The target is galectin-3-like isoform X2 from Percomorphaceae, a group of fishes; the sequence shown may be a single domain of it. The site is formed mainly by β-strands near its C-terminus, with neighboring strands, a loop and a little helix alongside.

Target sequence: MTMAVLSSSTCGSHWFKVDFVKGSDVVFHFNPRFSEETIVRNSNVDGSWGPEEREGGFPFVQGQRFELKILVEEDSFKVAVDGTHLLEYEHRVGGLEEVTLLRVTGDVVLHSAAPSMI

The binder is a nanobody (VHH), which starts as: QVQLQESGGGLVQAGGSLRLSCAASGTISSFAVMGWYRQAPGKEREFVATISSGGFTNYADSVKGRFTISRDNAKNTVYLQMNSLKPEDTAVYYCAVSLFGFLVEGDASGYWGQGTQVTVSS

In silico complex, binder last:
């Protein structure tokens, strides 16, 4: 299974997102929103968003560098920020081997991003 | 170490076709994902297409139905067949590879080629 390791800094006051993309679907949408101090997680399947998951902390500080790790496990995504576990997101969409693209957008500066094998 | 060499770019009239190739060489000869990005003057580099070693593909909406990505694992080569070309497709096209999992849109790090110019005239 694969881990995404991103070294980034926030650069604005709105939001950023990290999307794991399978064709036209987003299997895992990870969307920190600064104004709400909330991380919204969801999936978009066949053009439709499912129910949002919003529970948990908000470790991101505007303008501050962070390391984001997203581990793709058998049953879930596990997310850590600066080495500390943050949240888990159960898979809603199968066929994760078809996920070949990770998309990063929003108020974030991407210093590096790499897949890693565990 | 990996070296990537794109080829097949050029000047073509709108509605025409081009086929890009990218051969990967060096000490690493097996990649989980190969893909193509492009960058038009004054714009950020954008995702075009990816293909896994198992043949699963992803395409940007702007090229879906017109472009086809393929790979030859034995030759460690990825191809992009570009049909029905439009002036908006004018860009430098870059090949990219990843040993594991996925390619990252929006990140300039990783193994990238020098690029090949595609110019589509109206």
């Amino acid at each position: 299974m694969t881990m995404a390791v991103l070294s980034s800094s926030t650069c604005g006051s709105h939001w950023f997102k990290v999307d794991f993309v399978k064709g036209s679907d987003v299997v895992f949408h990870f969307n920190p929103r600064f104004s709400e101090e909330t991380i919204v997680r969801n999936s978009n399947v066949d053009g439709s968003w499912g129910p949002e998951e919003r529970e948990g902390g908000f470790p991101f500080v505007q303008g501050q560098r962070f390391e984001l790790k997203i581990l793709v496990e058998e049953d879930s995504f596990k997310v850590a920020v600066d080495g500390t576990h943050l949240l888990e997101y159960e898979h809603r969409v199968g066929g994760l081997e078809e996920v070949t693209l990770l998309r990063v957008t929003g108020d974030v500066v991407l210093h590096s991003a790499a897949p890693s094998m565990i | 170490q990996v070296q990537l060499q794109e080829s097949g770019g050029g000047l073509v009239q709108a509605g025409g076709s081009l086929r890009l190739s990218c051969a990967a060489s060096g000490t690493i000869s097996s990649f989980a994902v190969m893909g193509w990005y492009r960058q038009a003057p004054g714009k950020e580099r954008e995702f075009v297409a990816t293909i896994s070693s198992g043949g699963f593909t992803n395409y940007a909406d702007s090229v879906k139905g017109r472009f086809t990505i393929s790979r030859d694992n034995a030759k460690n080569t990825v191809y992009l067949q570009m049909n029905s070309l439009k002036p908006e497709d004018t860009a430098v096209y870059y090949c990219a590879v990843s040993l594991f999992g996925f390619l990252v849109e929006g990140d300039a790090s990783g193994y990238w080629g020098q690029g090949t110019q595609v110019t589509v005239s109206s």

Structures and outcomes here are all computed, so even plausible effects on binding remain predictions, not measurements. Numbering runs sequentially along each chain and follows no antibody scheme. Every mutation is in the binder, and each step is compared with the parent sequence, the best design up to that point.

## Step 1

Q: What does p.Val33Ile do in CDR1?

A: Computed binding goes down sharply, and the mutation is dropped. Val33 rests against target Thr100, whereas the variant cannot be placed reliably. Isoleucine is only one carbon larger, so space here may be tight.

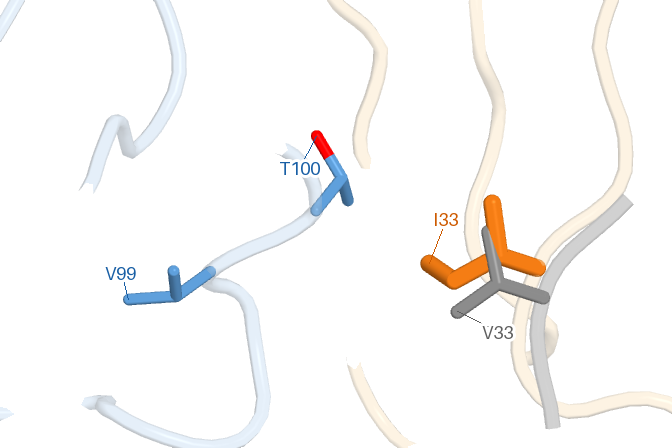
The p.Val33Ile site, with the old side chain in gray, the new in orange, and target Val99 and Thr100 in blue. Here and below, any dashes link polar atoms that lie close in one sampled model; the description keeps to bonds found in a majority of the models.

## Step 2

Q: How does p.Val33Ile + p.Thr50Pro fare?

A: The pair is predicted to be deleterious and is discarded. Thr50 in CDR2 hydrogen-bonds to target Thr100, and proline has no hydroxyl to offer. The variant's binding mode is uncertain, so contacts cannot explain why the loss is milder than with p.Val33Ile alone.

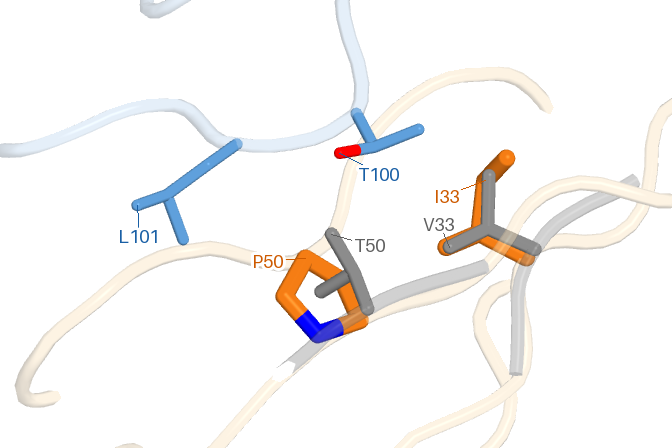
Mutations p.Val33Ile + p.Thr50Pro beside target Thr100 and Leu101.

## Step 3

Q: What follows from p.Ser53Tyr in CDR2?

A: The variant is predicted to bind more weakly, so serine stays. Ser53 has no lasting contact with the target, and the tyrosine variant has no dependable placement. The bulky ring might disturb the loop, but the contacts give no explanation.

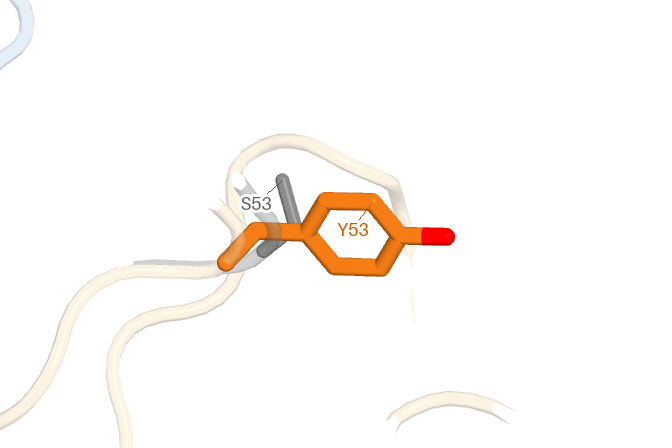
The p.Ser53Tyr site, with no target residue near enough to draw.

## Step 4

Q: How does p.Thr57Asn, also in CDR2, compare with the parent sequence?

A: It is computed to be unfavorable and is left behind. Thr57 does not consistently touch the target, yet the modelled complex becomes uncertain. An indirect effect on binder neighbors Phe56 and Asn58, which do make contact, is possible.

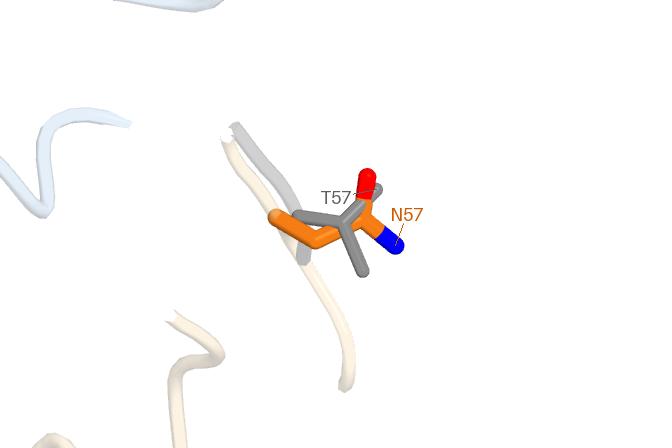
The p.Thr57Asn site, with no target residue within drawing range.

## Step 5

Q: What happens with p.Asp107Leu in CDR3?

A: Computed binding goes down, and the parent sequence stands. Asp107 lies against target Leu110 and Ala113 and hydrogen-bonds to the latter's backbone. Leucine's side chain cannot make that bond, though with no reliable structure for the variant the cause remains open.

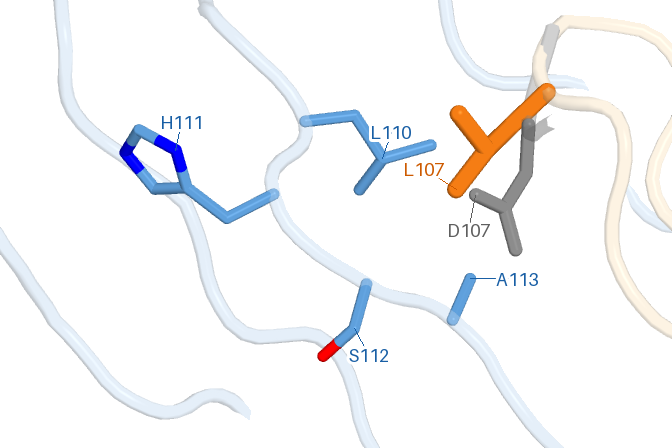
Mutation p.Asp107Leu beside target Leu110, His111, Ser112 and Ala113.

## Step 6

Q: What is the effect of p.Leu103Glu + p.Asp107Trp in CDR3?

A: This combination is predicted to be strongly deleterious and is not kept. The backbone of Leu103 hydrogen-bonds to those of target Thr100 and Leu102, much as β-strands pair. No clear binding mode survives. A new charge along that pairing or a large ring at binder position 107 could be responsible.

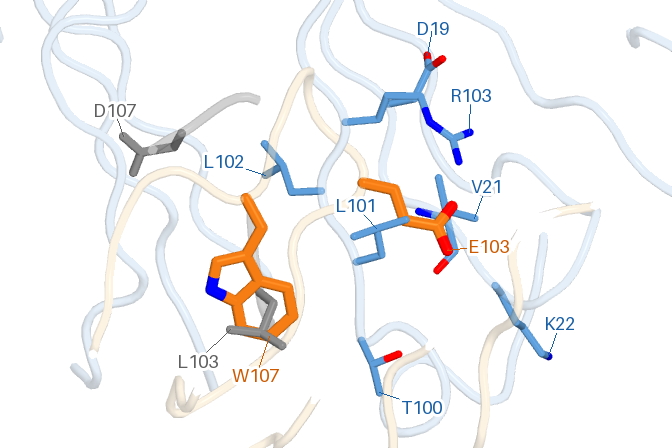
The p.Leu103Glu + p.Asp107Trp variant laid onto the parent's pose, near target residues including Thr100, Leu101 and Leu102.

## Step 7

Q: Where does p.Phe102Tyr + p.Ser109Gly lead?

A: It is predicted to bind more weakly and is set aside. In CDR3, Phe102 nestles among largely nonpolar target residues, including Ala4, Phe20, Leu102 and Pro115, while Ser109 hydrogen-bonds to the backbone of target Ala113. The variant's placement is unresolved. Burying tyrosine's hydroxyl or losing serine's could each be costly.

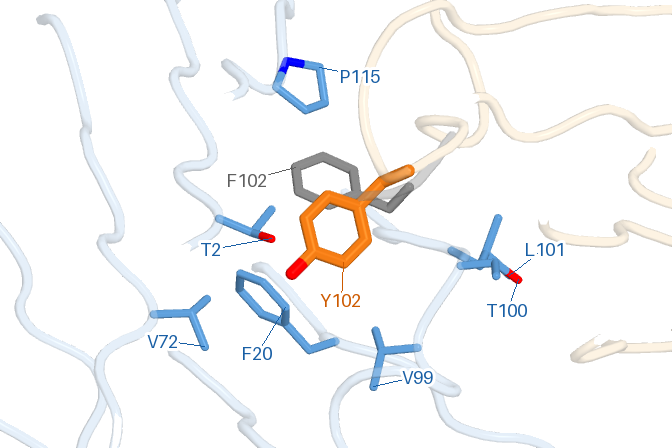
Mutation p.Phe102Tyr among target residues including Phe20, Thr100, Leu101 and Pro115.

## Step 8

Q: What does p.Ser98Ala + p.Asp107Leu do in CDR3?

A: Computed binding goes up, and both mutations enter the parent sequence. Ser98 only grazes target Pro115, and Ala98 makes no persistent contact. Leu107 gives up aspartate's hydrogen bond but lies against target Ser112 as well as Leu110 and Ala113. Elsewhere, binder Phe102 trades target Thr2 for Ala114, binder Phe56 loses target Glu97, and binder Asn58 loses its bond to the backbone of target Glu98.

Since p.Asp107Leu alone is computed to be unfavorable, Ala98 appears to make the difference, perhaps by shifting the loop so that leucine suits this partly nonpolar patch. Its effect without Leu107 is untested.

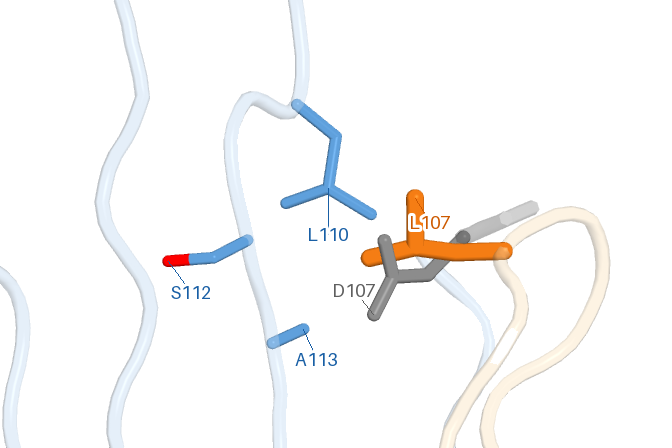
Mutation p.Asp107Leu with target Leu110, Ser112 and Ala113.

## Step 9

Q: How does p.Gly106Thr in CDR3 fare?

A: It is predicted to be beneficial and is carried forward. Gly106 has no regular partner on the target, while Thr106 brushes target Val104 and Leu110. Binder Asn58 also gains contact with target Leu101. These additions are modest, so part of the benefit may come from stiffening the loop by replacing a flexible glycine.

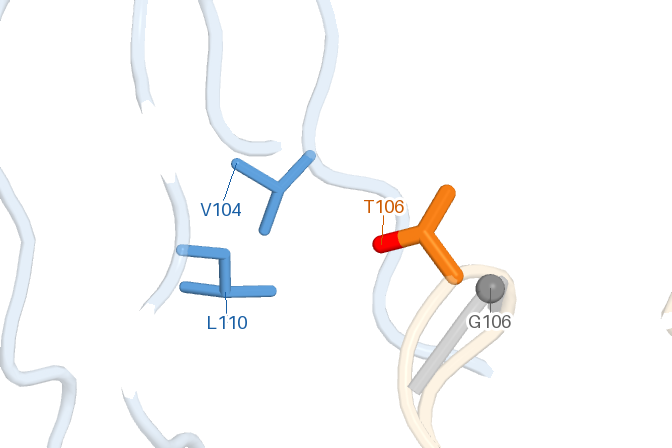
Mutation p.Gly106Thr near target Val104 and Leu110.

## Step 10

Q: What follows from p.Phe102Tyr + p.Leu103Ala?

A: The pair is computed to be highly unfavorable and is dropped. The nonpolar contacts of Phe102 and the backbone pairing of Leu103 give way to an ill-defined complex. Alanine can in principle keep backbone bonds, which casts suspicion on tyrosine's hydroxyl, but neither mutation is tested alone.

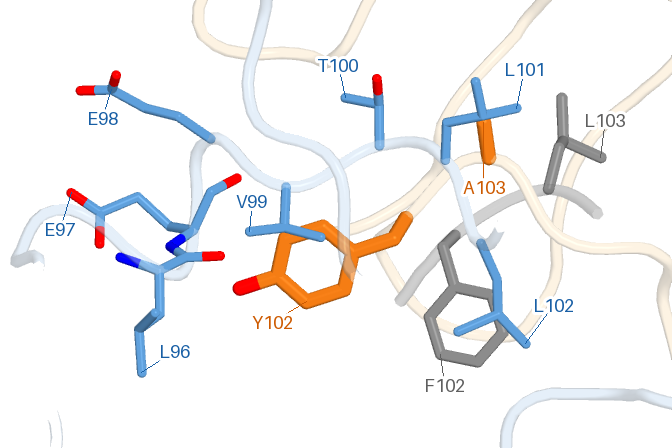
The p.Phe102Tyr + p.Leu103Ala variant laid onto the parent's pose, beside target Leu96 through Leu102.

## Step 11

Q: What is the effect of p.Phe56Leu in CDR2?

A: The variant is predicted to bind much more tightly and becomes the parent sequence. Phe56 touches only target Glu98, whereas Leu56 also reaches target Lys22 and Gly23. A smaller, branched side chain probably fits beside this loop better than a flat ring. The gain comes even though binder Asn58 loses its hydrogen bond to target Thr100 and its contact with target Leu101.

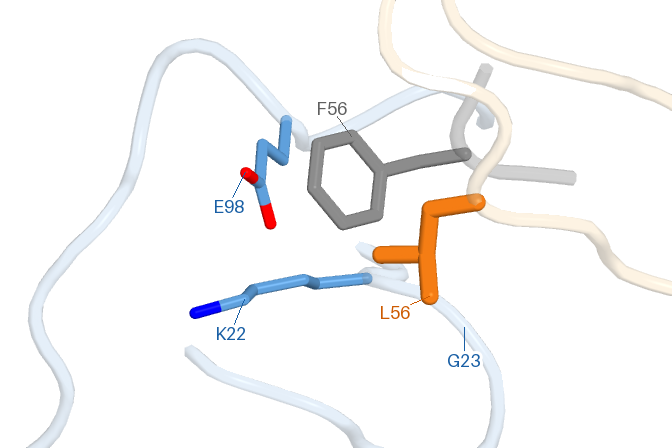
Mutation p.Phe56Leu with target Lys22, Gly23 and Glu98.

## Step 12

Q: What happens with p.Val33Ile + p.Glu105Arg?

A: Computed binding goes down steeply, and neither mutation is kept. Glu105 in CDR3 forms a salt bridge with target Arg103, so arginine would put like charges together. The variant has no trustworthy placement, but p.Val33Ile is already costly in step 1, so the charge reversal cannot be singled out here.

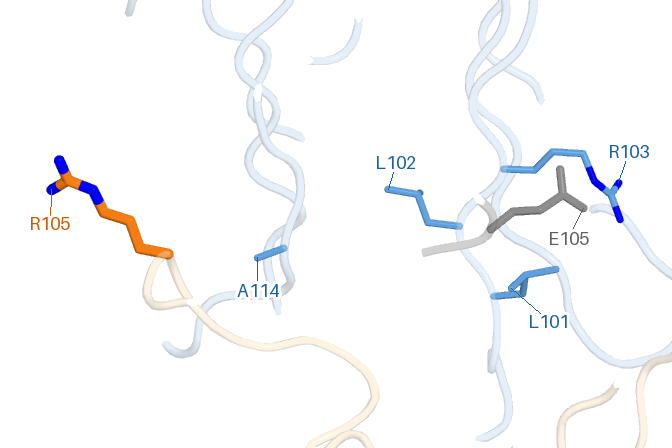
Mutation p.Glu105Arg, with the variant laid onto the parent's pose, near target Leu101, Leu102, Arg103 and Ala114.

## Step 13

Q: How does p.Phe102Tyr + p.Leu107Phe compare?

A: It is predicted to be strongly deleterious, leaving the parent sequence unchanged. Leu107 fits against target Leu110, Ser112 and Ala113, where a rigid ring may sit poorly, and Tyr102 again brings a hydroxyl to nonpolar surroundings. The new contacts cannot be established, and either mutation could contribute.

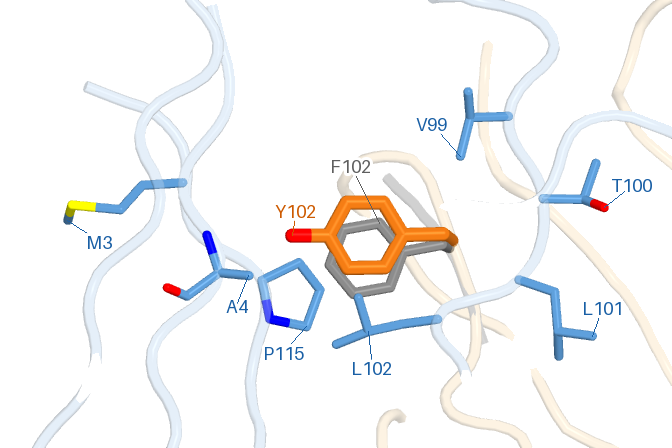
Mutation p.Phe102Tyr amid target residues including Ala4, Leu101, Leu102 and Pro115.

## Step 14

Q: What does p.Val104Ala do in CDR3?

A: The variant is predicted to bind far more weakly, so valine stays. Binder Val104 presses against target Leu102 and Ala113, while alanine merely skims these and target Leu101. Lost hydrophobic packing is the likely cause, and a regained hydrogen bond from binder Ser109 to the backbone of target Ala113 does not compensate.

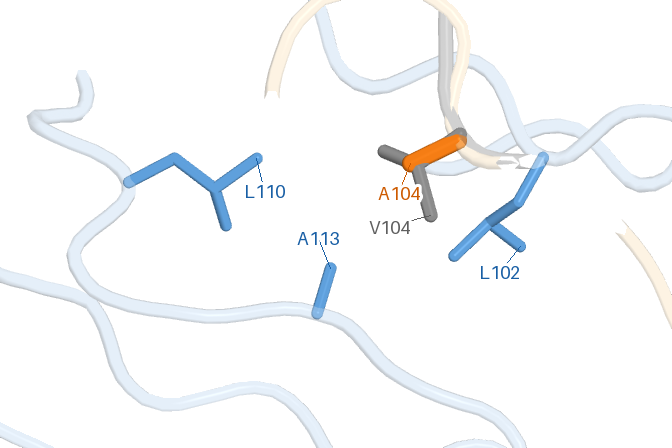
Mutation p.Val104Ala beside target Leu102, Leu110 and Ala113.

## Step 15

Q: Where does p.Val33Ile + p.Leu107Ser lead?

A: It is computed to be very unfavorable and is discarded. Small, polar serine would probably give up leucine's packing around target Leu110 and Ala113. However, the complex is too uncertain to show this, and crowding of target Thr100 by Ile33 might suffice to explain the loss.

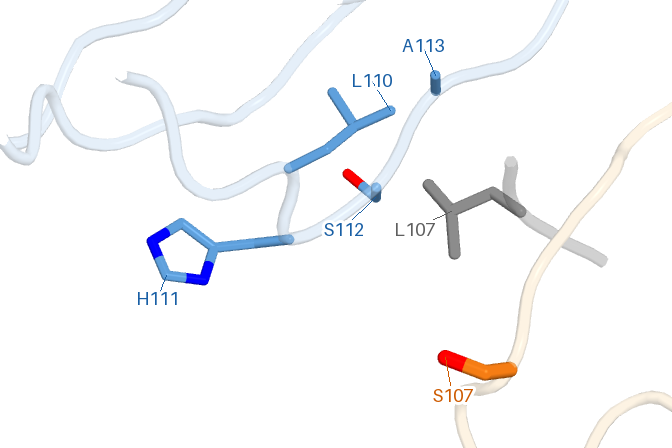
Mutation p.Leu107Ser, with the variant laid onto the parent's pose, beside target Leu110 through Ala113.

## Step 16

Q: What does p.Glu105Arg do by itself?

A: Computed binding goes down sharply, and glutamate is retained. Besides its salt bridge to target Arg103, Glu105 contacts target Leu101 and pairs backbones with target Leu102. The variant settles into no convincing arrangement. This time the mutation is isolated, supporting the inference that the position needs a charge complementary to target Arg103.

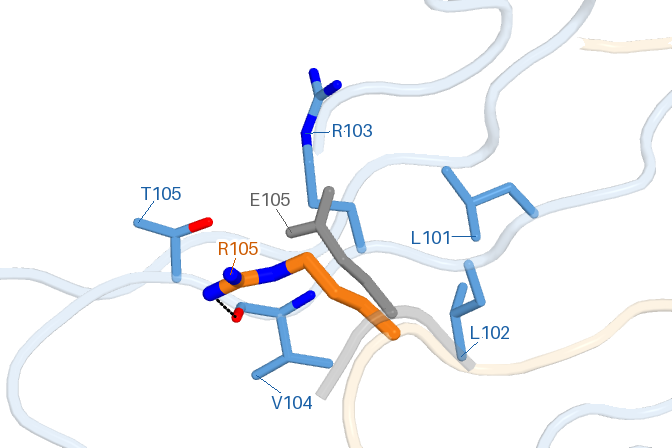
Mutation p.Glu105Arg alongside target Leu101 through Thr105, including Arg103.

## Step 17

Q: How does p.Ser52Thr + p.Leu107Tyr fare?

A: The pair is predicted to be highly deleterious and is not adopted. Ser52 in CDR2 lightly touches target Glu98 and Thr100, where an extra methyl could crowd the interface. Tyrosine may also be too bulky for the patch that Leu107 covers. Without a dependable structure or single mutants, the cause stays unassigned.

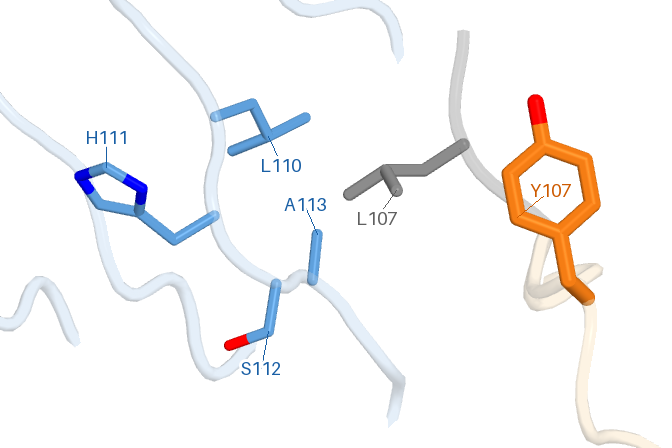
Mutation p.Leu107Tyr, with the variant laid onto the parent's pose, near target Leu110 through Ala113.

## The final design

The best design comes from step 11 and carries p.Phe56Leu + p.Ser98Ala + p.Gly106Thr + p.Asp107Leu. It is predicted to bind much more tightly than the starting nanobody, and its interface is modelled with confidence.

Final sequence: QVQLQESGGGLVQAGGSLRLSCAASGTISSFAVMGWYRQAPGKEREFVATISSGGLTNYADSVKGRFTISRDNAKNTVYLQMNSLKPEDTAVYYCAVALFGFLVETLASGYWGQGTQVTVSS

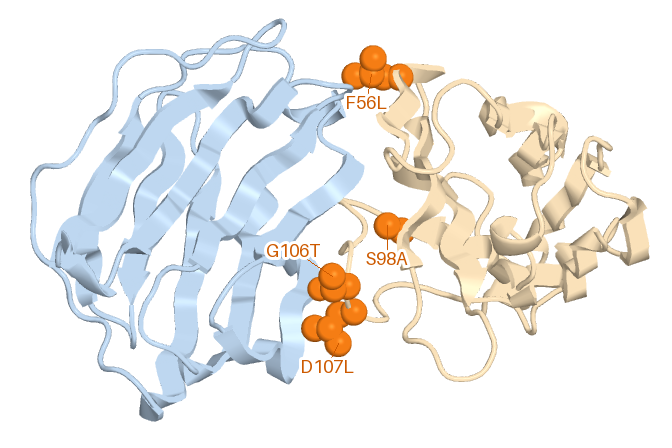
The whole final complex, with the target in pale blue, the binder in pale orange and side chains that differ from the start as orange spheres.

## What this target wants from a binder

The predictions favor a CDR3 that runs along the target's strand, with binder Leu103 and Glu105 supplying backbone hydrogen bonds and Glu105 setting a negative charge against target Arg103. Hydrophobic binder side chains surround this pairing: Phe100 over target Pro115 to Met117, Phe102 among target Ala4, Leu102 and Pro115, and Val104 against target Leu102 and Ala113. Threonine is preferred to glycine at binder position 106, and leucine is favored at 107 when Ala98 accompanies it.

Outside CDR3, the predictions favor leucine over phenylalanine at binder position 56, facing target Lys22, Gly23 and Glu98, and a compact valine at binder position 33. Binder Phe47, Thr50 and Asn58 complete the interface at target Leu101, Thr100 and Gly23, respectively.

The clearest predicted liabilities are p.Val33Ile, p.Val104Ala and p.Glu105Arg, followed by p.Ser53Tyr and p.Thr57Asn. Tyrosine at binder position 102, replacements for Leu103, and aromatic residues or serine at 107 also merit caution, although the evidence against them comes only from combined mutations.